The target is a barstar (barnase inhibitor) domain-containing protein from a Bryobacterales bacterium, possibly a single domain of it. Its site combines an exposed loop with neighboring helices.

Target sequence: MSLSPEQILSRLDDPGTPVVWLDPSLPQELWDELPALAAQLGYHVIDLGRSGPIFDLSSLLQAFGRLLRSSPFFDHSLPSLRDCLLAAEPDTPRGLLILFPEPDPLRQSDEAAFEEFIEVLETVDEIRRREGRPGLKAIVRD

Starting minibinder, 86 residues: SLDEDEEVVFEDGKVMSVDEIKRYAMQKKKQGPKFEGLEEEKEKLYKEVEEKLSKVESLSELVELFKMVEEGWDELERKYKELQNQ

In silico complex, binder last:
């Protein structure tokens, strides 16, 4: 009855679905299988779960700063994050996958920043695909 | 004194800056549930958190503060669930 990791990841194949939303009741054990399986399927995985708590815009951007450490242009703003994600050229065939297992603290403290972040992800995916590049996908457990 | 940009690596491998830990410690007071019936317990926890935060001088003290916030919050939530089941 419950979803498998493979079924979750298969939802990313729909070009109309840049962000997949999962129920917070999803077991942590199932979530923990996603990074490795996604990498095996050809995604470059950016796992926000490897950061400490993300509870405001600054903590979100600091998490990305640590995960995008090789990007010298990142100035810890949402416009800069968008530009970095647009410029990224992973050698993986399916493009970028962002995993956001605990978005609730950010959404509750700064809903506007959370919505802007989601819009950045959707915009990046759209632009990359229009250019004929692998897109950007996200899985958010909220 | 601590550098706000200095980073702490926790036992589970997660990373937070000094700035993030300090802001996190106070954010749960602001954004968390009211815990109706436990207002005094919540206030007592956060008076202690505020006092310790004003005196932090080392990374180990900051890690201990982070743990105190996490553990105190878990205890409030446990007690609140008990009140709701009565």
């Amino acid at each position: 009855m419950s979803l498998s990791p493979e079924q979750i990841l298969s939802r990313l194949d729909d070009p109309g679905t840049p962000v997949v939303w999962l129920d917070p009741s999803l077991p942590q054990e199932l979530w923990d299988e996603l990074p490795a399986l996604a990498a095996q399927l050809g995604y470059h995985v950016i796992d926000l779960g490897r950061s400490g708590p993300i509870f405001d815009l600054s903590s979100l951007l600091q998490a990305f700063g640590r995960l995008l450490r090789s990007s010298p242009f990142f100035d810890h703003s949402l416009p800069s994050l968008r530009d970095c994600l647009l410029a990224a050229e992973p050698d993986t065939p399916r493009g970028l996958l962002i995993l956001f297992p605990e978005p609730d603290p950010l959404r509750q403290s700064d809903e506007a920043a959370f919505e802007e972040f989601i819009e950045v992800l959707e915009t990046v995916d759209e632009i990359r695909r229009r250019e004929g590049r692998p897109g950007l996908k996200a899985i958010v457990r909220d | 004194s601590l550098d706000e940009d200095e980073e702490v690596v926790f036992e589970d491998g997660k990373v937070m800056s000094v700035d993030e830990i300090k802001r996190y410690a106070m954010q749960k007071k602001k954004q968390g549930p009211k815990f109706e019936g436990l207002e005094e317990e919540k206030e007592k926890l956060y008076k202690e958190v505020e006092e310790k935060l004003s005196k932090v001088e080392s990374l180990s003290e900051l890690v201990e503060l982070f743990k105190m916030v996490e553990e105190g919050w878990d205890e409030l939530e446990r007690k609140y669930k008990e009140l709701q089941n009565q």

All structures and binding effects here are computed rather than measured.

At the start, the binder's second strand (K14 to S17) runs along target S51, G52 and P53. Its first helix sets R23, Y24 and Q27 against target F55, while binder E7 and E20 form salt bridges with target R66. Each mutant carries swaps in the binder and is compared with the parent sequence, the best design so far.

K14A with Y24W is predicted to be very damaging. In the parent sequence, K14 lies against target S51 and G52, and Y24 against target P53 and F55. The mutant has no reliable modelled placement, and neither swap can be singled out.

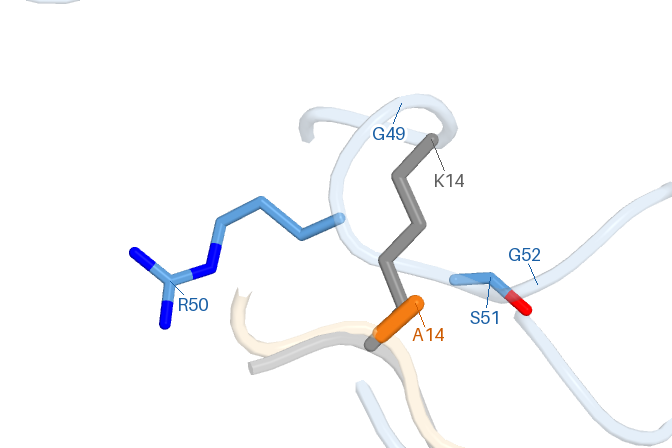
K14A overlaid on the parent pose near target G49 to G52, with the old side chain gray, the new one orange and target residues blue. These views use one predicted model apiece and draw its polar contacts as dashes; the discussion ignores those that don't recur across predictions.

For E7W with R23W, predicted affinity is much lower. Tryptophan cannot reproduce the salt bridges from E7 to target R66 and from R23 to target D56. That is a plausible cause, though the mutant's pose is uncertain.

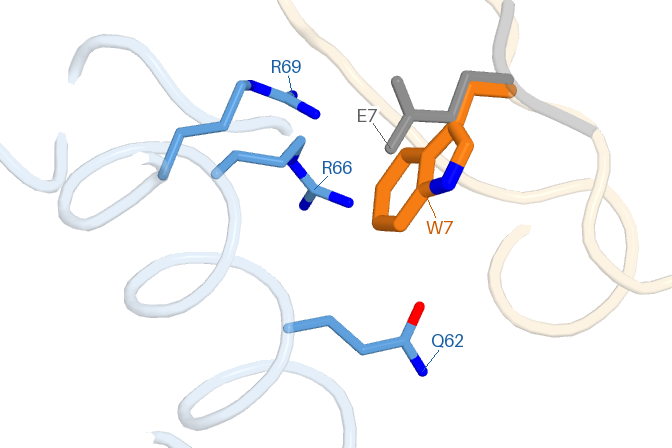
E7W overlaid on the parent pose, near target Q62, R66 and R69.

Q27F with G32A is predicted to strengthen binding, and both swaps are kept. Q27 touches target F55, whereas F27 also reaches target P105 and S109. A32, like the glycine, makes no lasting contact. The ring may bury enough surface to offset lost hydrogen bonds (V15 to target G52, S17 to target Q62), but its effect is not isolated.

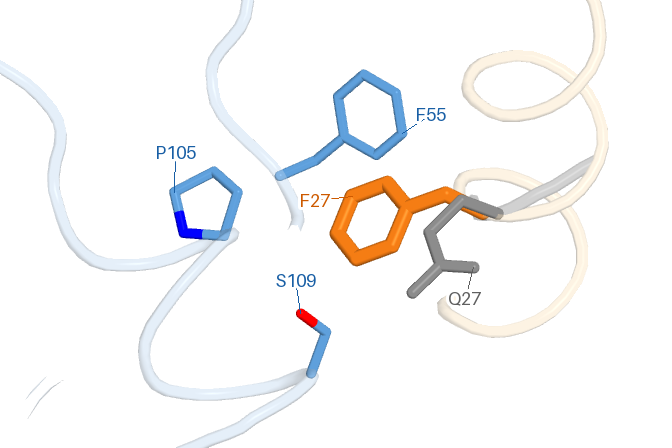
Q27F with target F55, P105 and S109.

F35L with L59I is predicted to be advantageous, and this mutant becomes the parent sequence. Position 35 lies in a binder loop and 59 in its third helix. Neither steadily touches the target before or after, so contacts do not explain the gain.

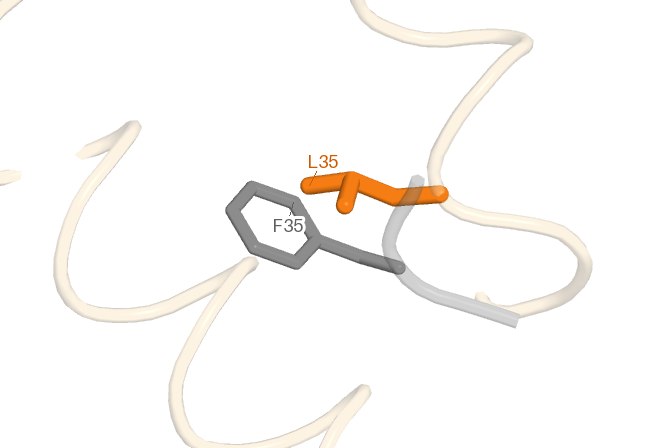
F35L, with no target residue near enough to draw.

E20Y with Y24V is predicted to destabilize the complex greatly. No dependable pose emerges, but these first-helix swaps remove both a charge paired with target R66 and a ring covering target P53 and F55. Either loss could matter.

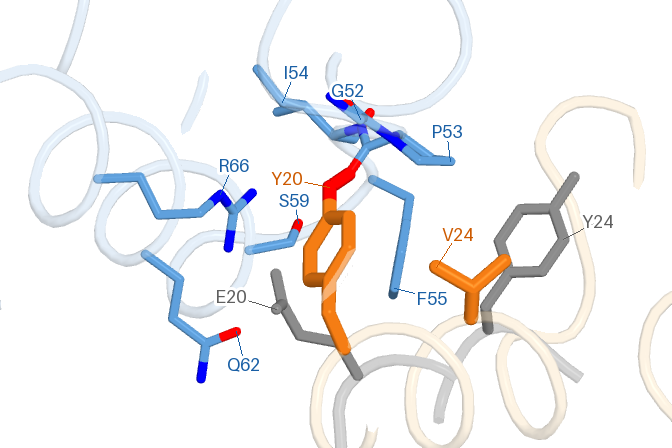
E20Y and Y24V near target P53, F55, Q62 and R66.

M16F with F27V is predicted to weaken binding sharply. A rigid ring may fit poorly where flexible M16 meets target G52 and P53, and valine may be too short to replace F27 against target F55. Without a trustworthy pose, both ideas remain conjecture.

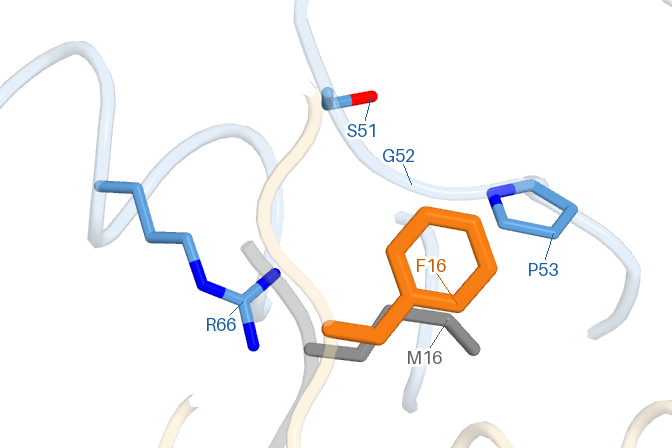
M16F beside target S51, G52, P53 and R66.

With F10L, predicted affinity is much higher, and the swap is carried forward. F10, on the first strand, has no stable target contact, and L10 only grazes target G52. However, the backbone of binder V15 gains hydrogen bonds to the backbones of target R50 and G52, while E7 trades its salt bridge to target R66 for packing. The smaller side chain may let the second strand settle against the target loop.

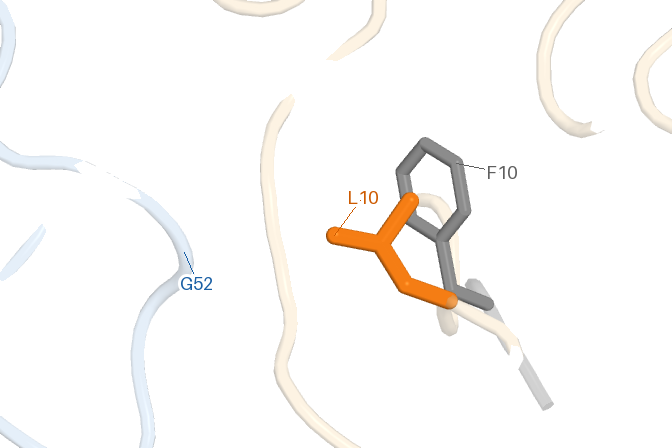
F10L next to target G52.

M16E is predicted to be strongly damaging. Glutamate retains methionine's contacts with target G52 and P53 and even adds a hydrogen bond to the G52 backbone. The likely cost is stripping water from a charge beside a nonpolar proline, which a hydrogen bond need not repay.

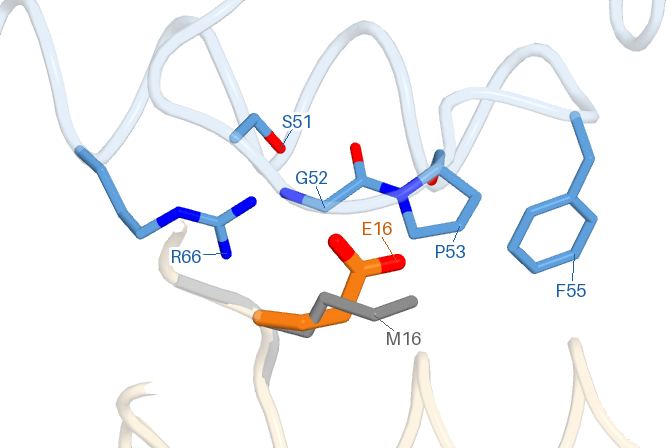
M16E near target G52, P53 and F55.

E20A lowers predicted affinity. E20 rests against target S59 and Q62 and pairs with target R66, whereas alanine merely brushes target F55 and Q62. The V15 backbone bonds also disappear. New interactions, including a salt bridge from E7 to target R66, apparently fail to compensate.

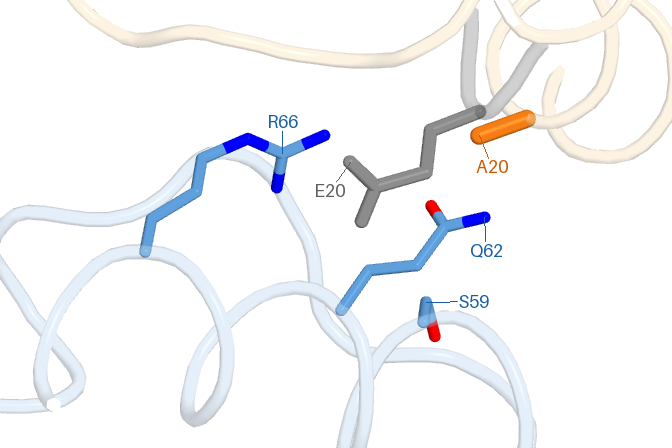
E20A with target S59, Q62 and R66.

R23L is predicted to destabilize the complex severely, leaving no reliable pose. Arginine lies against target F55, forms a salt bridge with target D56 and hydrogen-bonds to target S58. Leucine could supply only packing, which suggests that the polar interactions matter.

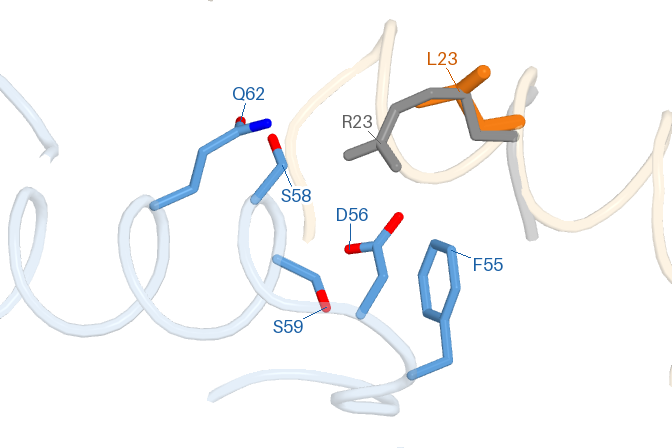
R23L overlaid on the parent pose, near target F55, D56 and S58.

K14Y with S17Y is predicted to weaken binding greatly. Y14 keeps lysine's contacts with target R50 to G52 and adds target P53. Y17 leans on target Q62, where serine makes a hydrogen bond in the current parent sequence. The V15 backbone bonds are lost, perhaps because the bulky rings displace the strand.

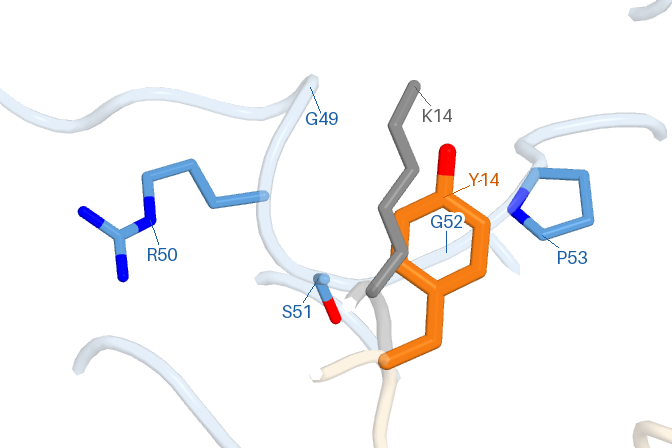
K14Y along target G49 to P53.

For R23Y with Y24F, predicted affinity is far lower, and the binder's placement is uncertain. Position 23 loses the charge that pairs with target D56, while position 24 loses only a hydroxyl. The R23L result makes the former a suspect, but does not clear Y24F.

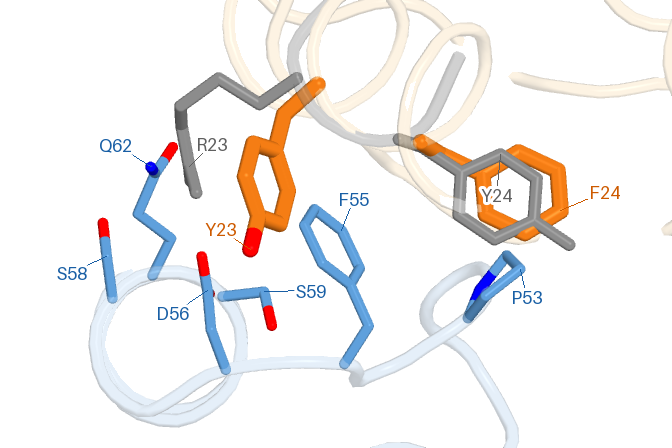
R23Y and Y24F overlaid on the parent pose, near target P53, F55, D56 and S58.

V15E with R23S is predicted to be damaging. E15 preserves valine's backbone bonds and its contact with target R66. S23 still touches target F55 but gives up the links to target D56 and S58, the likelier source of the decline.

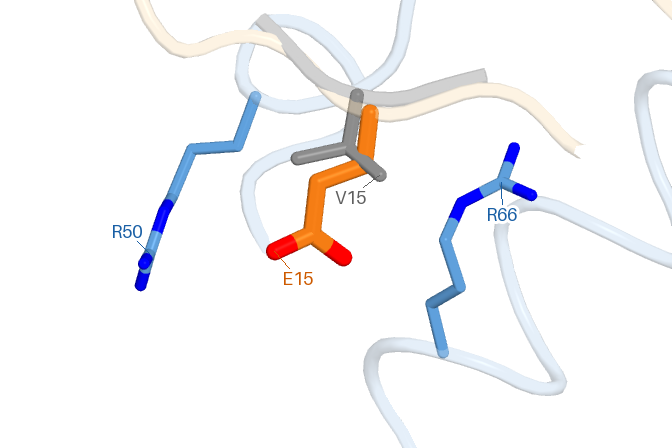
V15E with target R50 and R66.

Y24K with F27Y is predicted to be highly destabilizing to the complex. Lysine replaces a ring on target P53 and F55 with a charged chain, and tyrosine adds a hydroxyl where F27 meets target F55 and S109. This largely nonpolar patch may disfavor the added polarity, though no clear pose supports that reading.

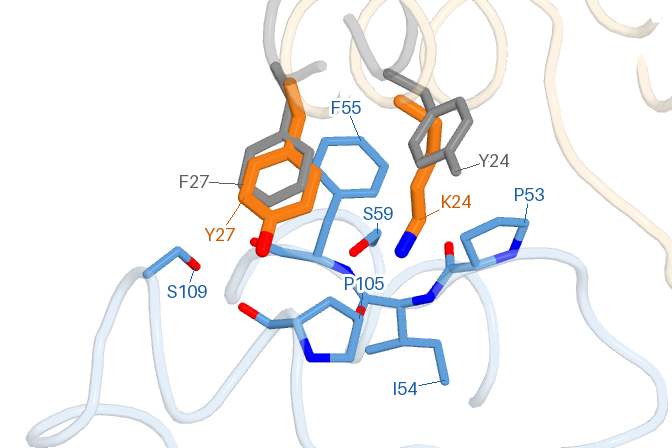
Y24K and F27Y near target P53, F55, P105 and S109.

V15M with R23N is predicted to weaken binding. M15 holds the backbone bonds but loses contact with target R66. N23 keeps target F55 without engaging target D56 or S58, and binder D19 loses a hydrogen bond to target Q62. Either swap may contribute.

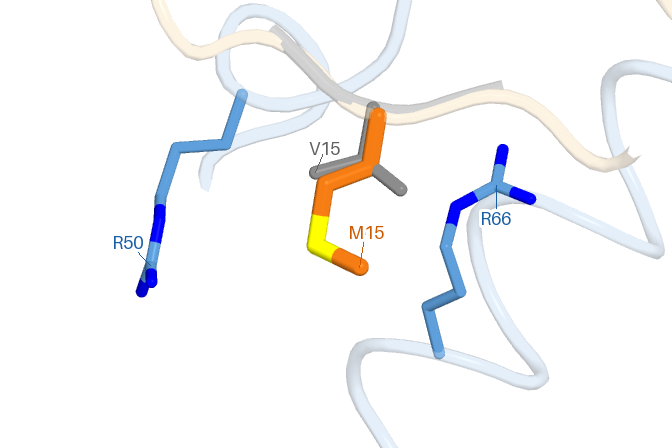
V15M with target R50 and R66.

V15I is predicted to be tolerated, with essentially no change, so the parent sequence keeps valine. Isoleucine maintains the backbone bonds and the packing against target R66, to which its backbone adds a hydrogen bond. Both residues are beta-branched and suit a strand, which may explain their equivalence.

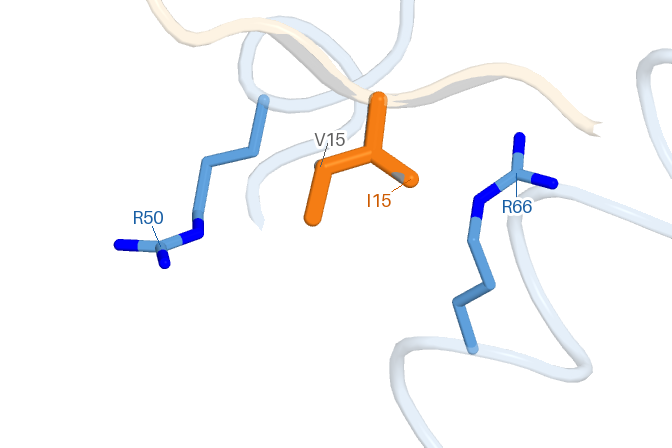
V15I with target R50 and R66.

The best design carries F10L, Q27F, G32A, F35L and L59I. Its interface is confidently modelled, and its predicted affinity is much higher than at the start.

Final sequence: SLDEDEEVVLEDGKVMSVDEIKRYAMFKKKQAPKLEGLEEEKEKLYKEVEEKLSKVESISELVELFKMVEEGWDELERKYKELQNQ

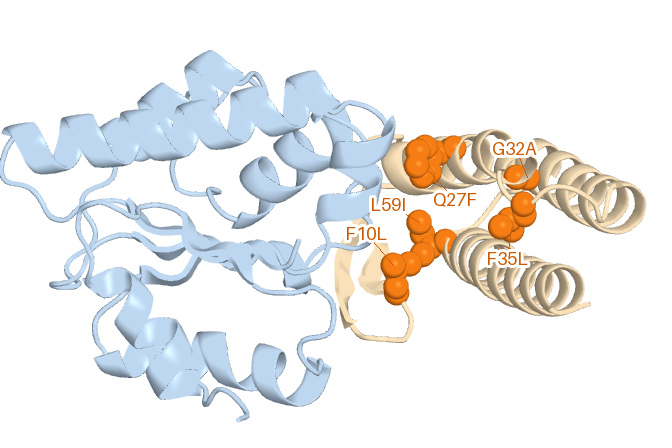
The final complex, with the target pale blue, the binder pale orange and side chains that differ from the start as orange spheres.

Against this target, the predictions favor a binder strand whose backbone pairs with target R50 and G52. That strand does best with valine or isoleucine at 15 and methionine at 16, supported by leucine rather than phenylalanine at 10. They favor aromatic rings over target P53 and F55, supplied by binder Y24, F27 and F66, although none is tested alone. Around this patch they favor matched charges, with R23 facing target D56 and E20 facing target R66, while binder S17 and D19 hydrogen-bond to target Q62.

The predictions argue against replacing R23, trimming E20 to alanine or placing a negative charge at 16. Less certainly, since the evidence comes from paired swaps, they also disfavor replacing Y24 or crowding the strand with rings at 14 and 17.